The target is the penicillinase repressor from Pedobacter sp. BMA: MLKNKFNRIEMQILEALWIQENLLSRDILENVNSSKIAYSTLSMSLRLLENKGFISHRKVNNAFHYYAILKKEDYLVSLIKGILDGHFSSNQDELINYIH

The starting binder is a nanobody (VHH): DVQLVESGGGLVQPGGSLRLSCAASGRTFSTRPMGWFRQAPGKEREFVVAILSGGYTIDAVSLEGRFTISRDNAKNTVYLQINSLRPEDTAVYYCASTGGLVPYSLSSSEGYAYWGQGTLVTVSS

A model of the two together, with the target as the first chain:
């Protein structure tokens, strides 16, 4: 079974950082589709993603600028691997045959 | 910024298992993604697996899960467990680390700034 690794807020953070590197936390807040979330909720989500190694930051002019460590391509490959392992016995040819 | 030394290569029989080690020196190992690549004779270097600092792994789809990466941040060491060895796994295996930035996909060699010298794995026929 394919499992979504990230909740909605985490996914929106990653998608924002896949489009534009070096975002301040307030810039990320503006980009999150559920923009009604509190800053503290965003800060916790950023911390969790960073602790797991999916994003990082650098300090520029006394502010944290975030960037993605897990790239969009790496995430998509991981989803494909999950489908193969869960439903096609890790066999690329079975998946390819299914979608033709 | 980081020096990487692979070890554990050698001659193994088909169906066997082998564990490679990659010792890292440098002050930021625990915050960096690490990867394993391999290069068979006459072939281009290919991605095997990568691991993020928090333990999330990215596997090459074509290798059917026979390769498992792990890391021990206390020892500044990354491991590659290779199971069910086949003659086509014969290659020089390279450990790699990102730089301070990660501008590219972790499955691409361009995403890595530091490389070890490699360790040879030979699977006898």
């Amino acid at each position: 079974m394919l499992k979504n690794k990230f909740n909605r807020i985490e996914m929106q953070i990653l998608e924002a950082l896949w489009i534009q590197e070096n975002l301040l936390s307030r810039d990320i807040l503006e980009n999150v589709n559920s923009s009604k979330i509190a800053y503290s909720t965003l800060s916790m989500s950023l911390r969790l993603l960073e602790n797991k190694g999916f994003i990082s930051h650098r300090k520029v002019n006394n502010a944290f600028h975030y960037y993605a460590i897990l790239k969009k391509e790496d995430y998509l490959v991981s989803l494909i691997k999950g489908i193969l392992d869960g439903h096609f016995s890790s066999n690329q040819d079975e998946l390819i045959n299914y979608i033709h | 910024d980081v020096q990487l030394v692979e070890s554990g290569g050698g001659l193994v029989q088909p169906g066997g298992s082998l564990r490679l080690s990659c010792a890292a020196s440098g002050r930021t190992f625990s915050t960096r993604p690490m990867g394993w690549f391999r290069q068979a004779p006459g072939k281009e270097r290919e991605f095997v697996v990568a691991i993020l600092s928090g333990g999330y792994t990215i596997d090459a789809v074509s290798l059917e899960g026979r390769f498992t990466i792990s890391r021990d941040n206390a020892k500044n060491t990354v491991y590659l467990q290779i199971n069910s060895l086949r003659p086509e796994d014969t290659a020089v295996y390279y450990c790699a680390s990102t730089g301070g930035l990660v501008p590219y996909s972790l499955s691409s060699s361009e995403g890595y700034a530091y490389w070890g010298q490699g360790t040879l794995v030979t699977v006898s026929s």

Numbering runs sequentially along each chain, not by an antibody scheme. The site combines a helical stretch of the target, from D74 to L84, with loop residues including F54 and I69 to K71. The nanobody's CDR2 lies against F54 and L70, CDR3 hydrogen-bonds to Y67, K71 and D74, and framework residue V61 reaches K81, L84 and Q92. The structures and binding changes all come from a computational model's assessment of each interface, not from measurements.

The first candidate, S107→T in CDR3, is predicted to bind far more weakly. The serine's backbone hydrogen-bonds to the target's D74, while the variant has no reliable placement on the target. Threonine keeps the hydroxyl, but its branched side chain may disturb the backbone shape that bond needs.

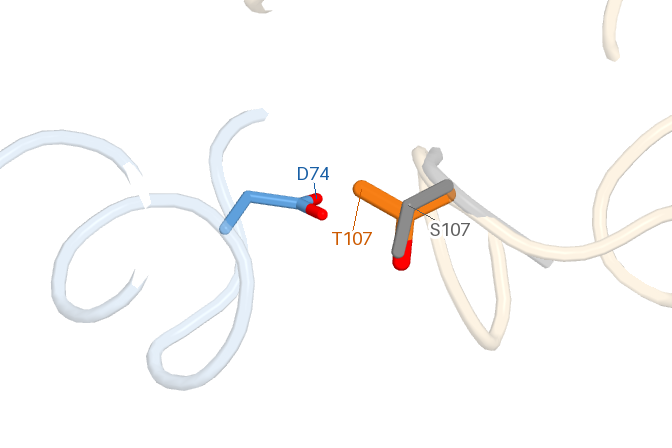
S107→T overlaid on the earlier pose near D74, with the old side chain gray, the new one orange and target residues blue. The close-ups each come from a single predicted structure, whose polar contacts are dashed; a bond that most other predictions lack is treated as absent in the text.

With G100→V, also in CDR3, computed binding drops sharply. The glycine makes a backbone hydrogen bond to the target's Y67, and with valine the model cannot settle on a complex. The loop may depend on backbone angles that only glycine adopts easily.

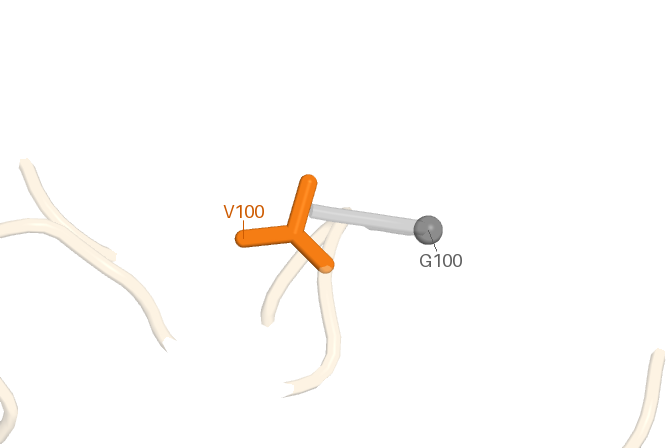
G100→V overlaid on the earlier pose, with no target residue near enough to draw.

S105→F ranks far lower. This CDR3 serine hydrogen-bonds to the target's D74, and the variant's docking is uncertain. Phenylalanine cannot offer the carboxylate a hydroxyl, and its ring is probably too large here.

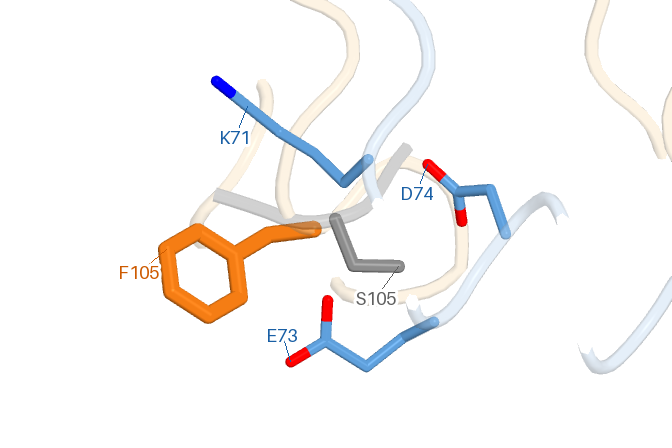
S105→F overlaid on the earlier pose beside the target's K71, E73 and D74.

The CDR3 pair L101→D + L106→F is predicted to bind much more weakly, with no dependable pose. L101 only grazes the target's R58, while L106 bonds to D74 through its backbone. An aspartate might complement R58, but either it or the bulkier ring could be what upsets the loop.

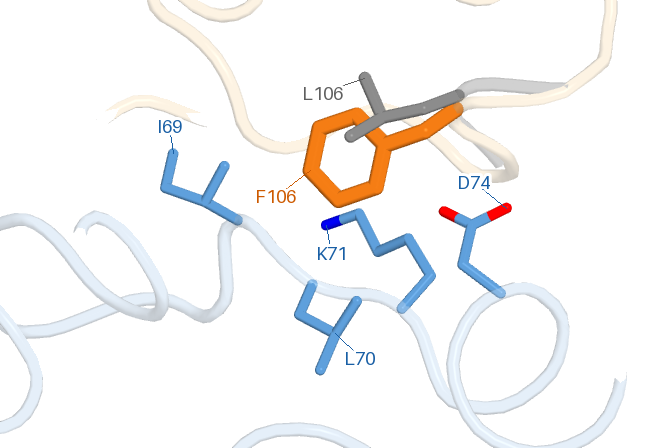
L106→F overlaid on the earlier pose near the target's I69, L70, K71 and D74.

In CDR2, I58→V sends computed binding steeply down. The isoleucine rests against the target's D74, and the valine variant finds no convincing fit. Losing a single carbon may loosen snug packing, though that hardly explains so large an effect.

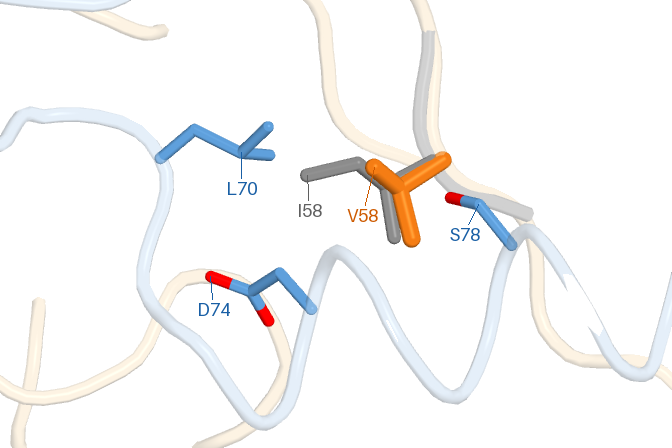
I58→V overlaid on the earlier pose among the target's L70, D74 and S78.

Its neighbor's mutation, D59→E, ranks much lower and leaves the pose unresolved. The aspartate only brushes the target's V77 and K81, and glutamate preserves its charge, so the contacts do not account for this result.

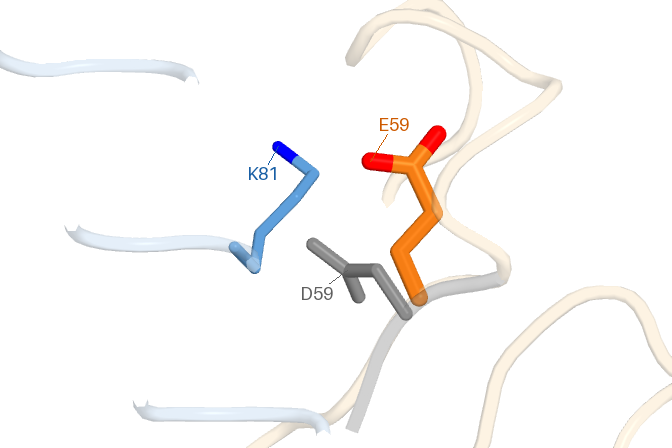
D59→E overlaid on the earlier pose next to the target's K81.

G54→S in CDR2 is predicted to bind far more weakly. The glycine hydrogen-bonds to the target's K52, backbone to backbone, whereas the serine variant cannot be placed with confidence. So close an approach may leave no room for a side chain.

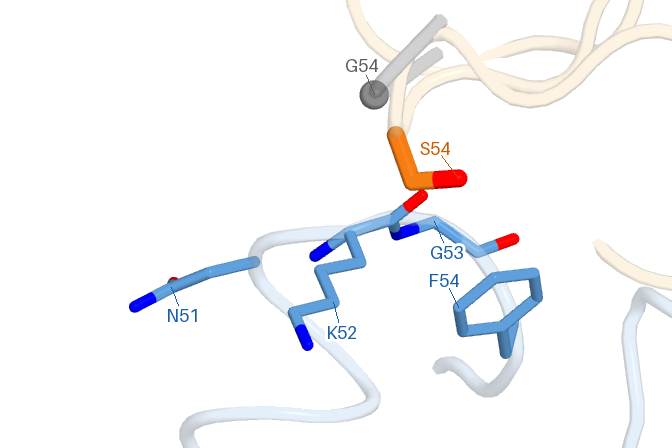
G54→S overlaid on the earlier pose beside the target's N51, K52, G53 and F54.

For Y56→I + G100→L, computed binding falls a long way and no trustworthy complex emerges. In CDR2, Y56 lies against the target's K5, F54 and L70 and hydrogen-bonds to S78. Isoleucine lacks both its ring and its hydroxyl, but replacing G100 has already been costly alone, so the tyrosine's share is unknown.

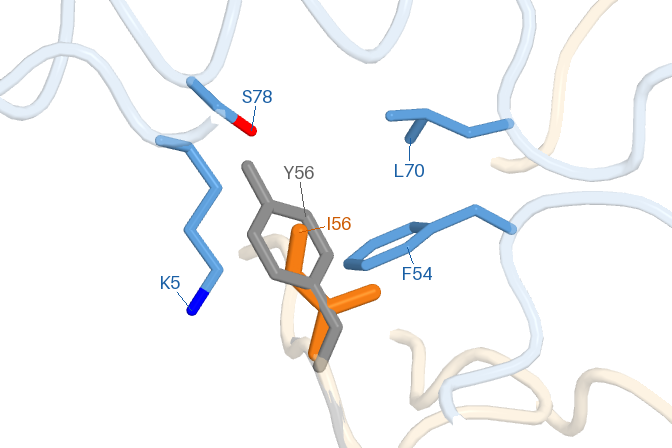
Y56→I overlaid on the earlier pose among the target's K5, F54, L70 and S78.

G111→A in CDR3 is predicted to bind more tightly and becomes the current lead. Neither residue makes a persistent contact with the target, so any benefit is presumably indirect, perhaps from alanine restricting the loop's flexibility.

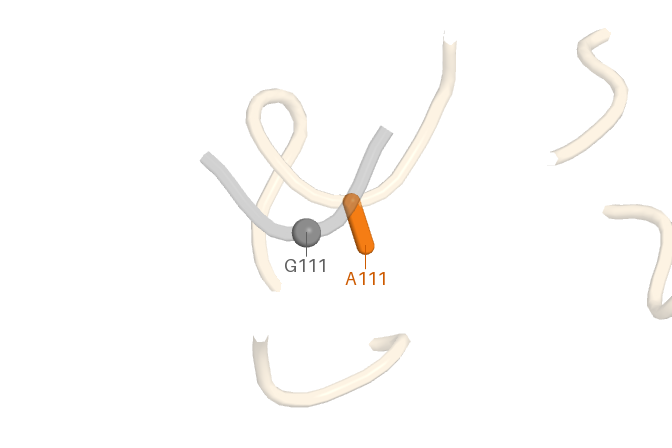
G111→A, with no target residue near enough to draw.

On that background, Y104→E + L106→Q ranks lower and is dropped. At CDR3 position 104, both residues merely skim the target's K71, and Q106 retains leucine's backbone bond to D74. Elsewhere, the binder's L52 gains packing with L70 while Y56 loses packing with S78. Glutamate forms no salt bridge with the lysine, but the cost cannot be assigned to either mutation.

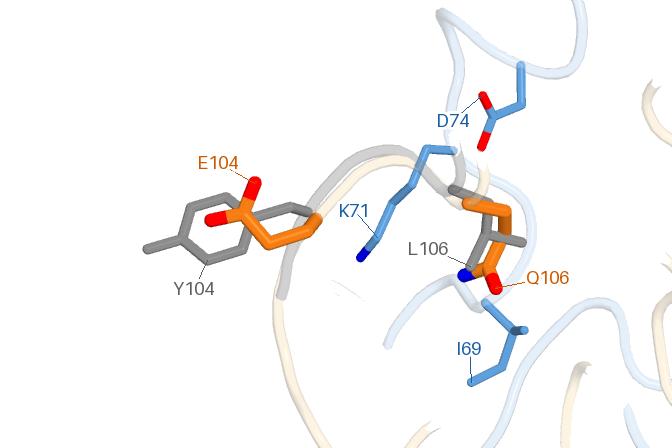
Y104→E + L106→Q near the target's I69, K71 and D74.

With Y104→G alone, computed binding goes up, and this candidate takes over as the current lead. Position 104 still scarcely meets the target's K71, but the binder's V102 now packs against that lysine, and L52 against L70. Glycine's small size or backbone freedom may let its neighbors settle closer.

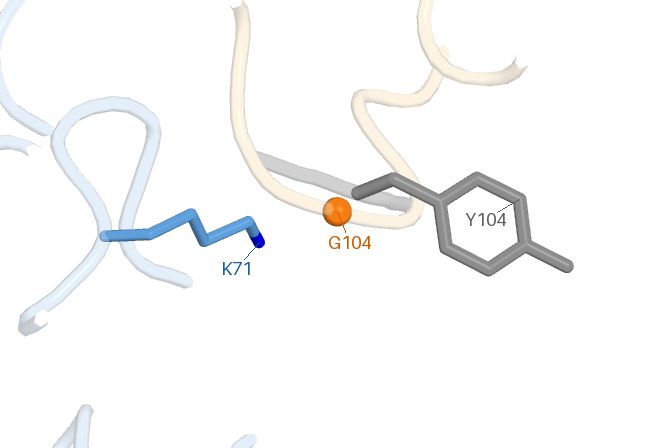
Y104→G beside the target's K71.

Y56→L + S105→K ranks far below the current lead, with no credible docking. Here Y56 contacts the target's N4, F54, L70 and S78, while S105 sits against E73 and hydrogen-bonds to D74. Lysine suits those acids in charge but may be too long, and the missing aromatic ring could matter as much.

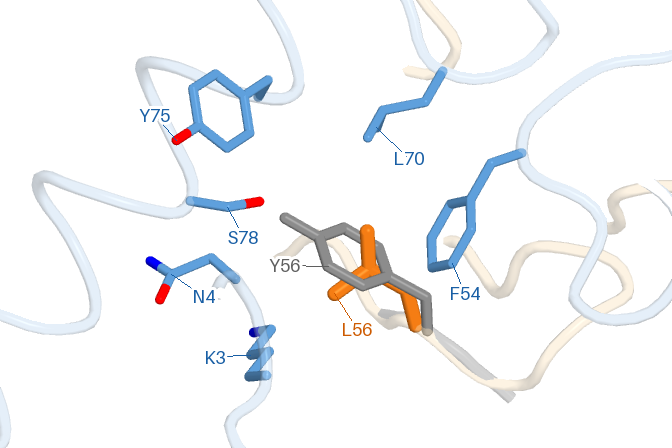
Y56→L overlaid on the earlier pose, with the target's N4, F54, L70 and S78 among the residues drawn.

T57→F in CDR2 leaves computed binding about the same and is not kept. Threonine lightly touches the target's K3 and S78, and phenylalanine only S78. The binder's P33 and V61 gain packing with I69 and K81 respectively, but the ring itself seems to find little to grip.

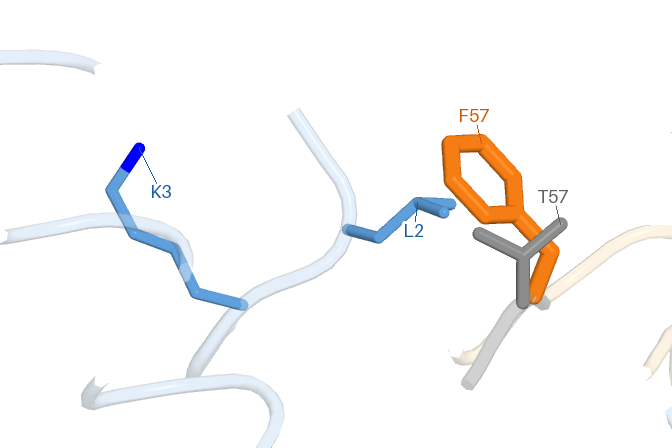
T57→F near the target's L2 and K3.

L101→R + A111→G ranks about level with the current lead, which stays. Position 101 trades packing on the target's Y67 for a salt bridge with E21, while bringing its positive charge close to R58. Position 111 remains out of steady contact. The binder's L63 gains a backbone bond to K81, and D59 loses a salt bridge it had been making with that lysine. A benefit from arginine could be masked by undoing the helpful alanine.

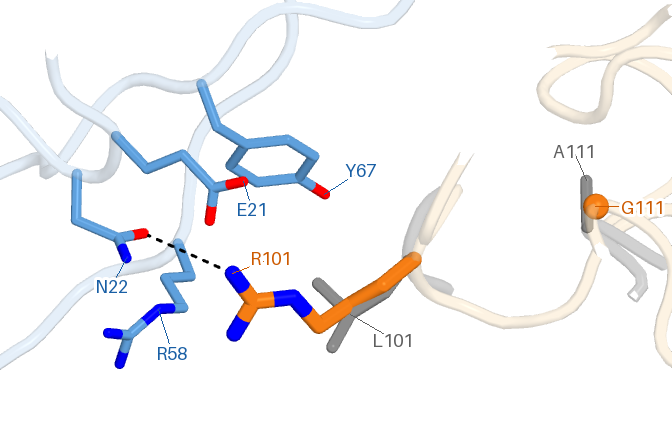
L101→R + A111→G, with the target's E21, N22, R58 and Y67.

S105→L is predicted to bind much more weakly. Serine's contacts with the target's E73 and D74 give way to an undetermined pose. As with phenylalanine, a larger nonpolar group seems a poor match for this acidic spot.

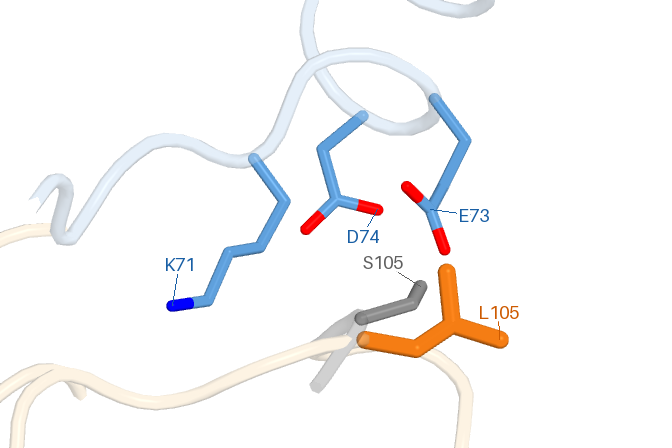
S105→L overlaid on the earlier pose beside the target's K71, E73 and D74.

D59→F + L101→R ranks higher and becomes the current lead. F59 gives up the salt bridge to the target's K81 but still packs against it, plausibly along the lysine's hydrocarbon stem. R101 again leaves Y67 to pair with E21, close to R58. Framework residues V61 and L63 gain backbone bonds to K81, and P33 in CDR1 gains packing with I69. Neither mutation is tested alone, so the credit belongs to the pair.

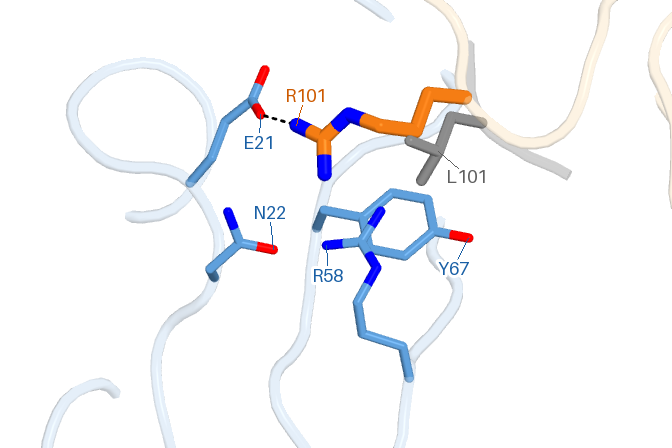
L101→R among the target's E21, N22, R58 and Y67.

With S105→G, computed binding goes down and the current lead stands. Serine's hydrogen bond to the target's D74 is replaced by a backbone bond to E73. The binder's V102 loses packing with I69, although Y56 gains a hydrogen bond to S78 and L106 packs against D74. The decline is milder than with larger replacements, suggesting that both small size and the hydroxyl matter.

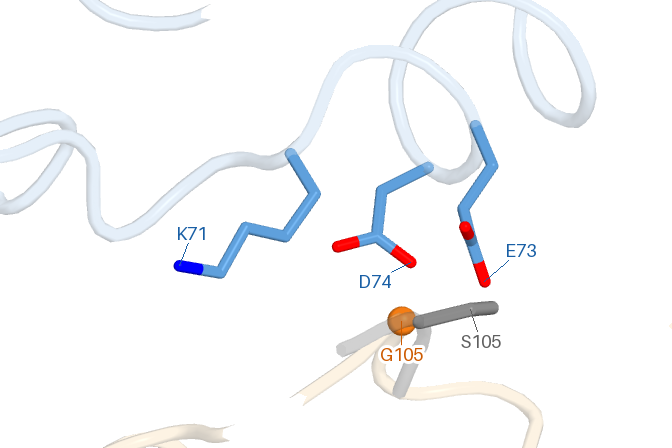
S105→G beside the target's K71, E73 and D74.

The best design carries D59→F + L101→R + Y104→G + G111→A, ranks far above the start and has a confidently predicted interface: DVQLVESGGGLVQPGGSLRLSCAASGRTFSTRPMGWFRQAPGKEREFVVAILSGGYTIFAVSLEGRFTISRDNAKNTVYLQINSLRPEDTAVYYCASTGGRVPGSLSSSEAYAYWGQGTLVTVSS

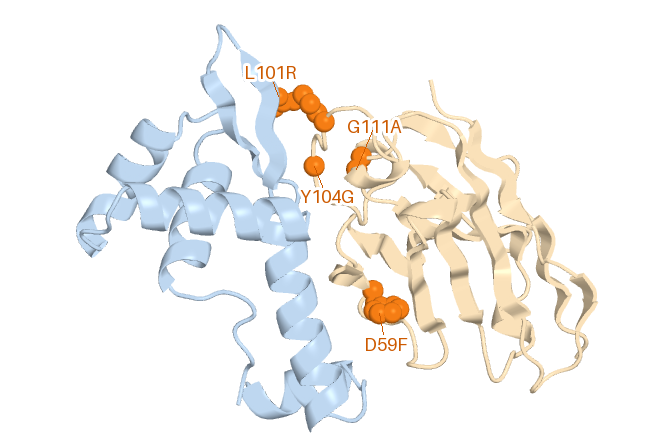
The final complex, with the target pale blue, the binder pale orange and side chains that differ from the start as orange spheres.

Against this target, the predictions favor a close-fitting CDR2. Glycine at binder position 54 meets the backbone of the target's K52, L52 and Y56 cover F54 and L70, and isoleucine at 58 rests on D74. The tyrosine looks worth keeping, though it is only ever replaced alongside another mutation. In CDR3, V102 holds the target's I69 and K71, while D74 takes hydrogen bonds from a small polar serine at 105 and the backbone of 106. Glycine is preferred at 100 and serine at 107.

The modelled gains come from around that core: glycine at 104, alanine at 111, and phenylalanine at 59 against the target's K81 together with arginine at 101 facing E21. The changes to avoid are bulk at 105, replacement of the glycines at 54 and 100, and the seemingly mild I58→V, D59→E and S107→T, each of which sharply lowers predicted binding.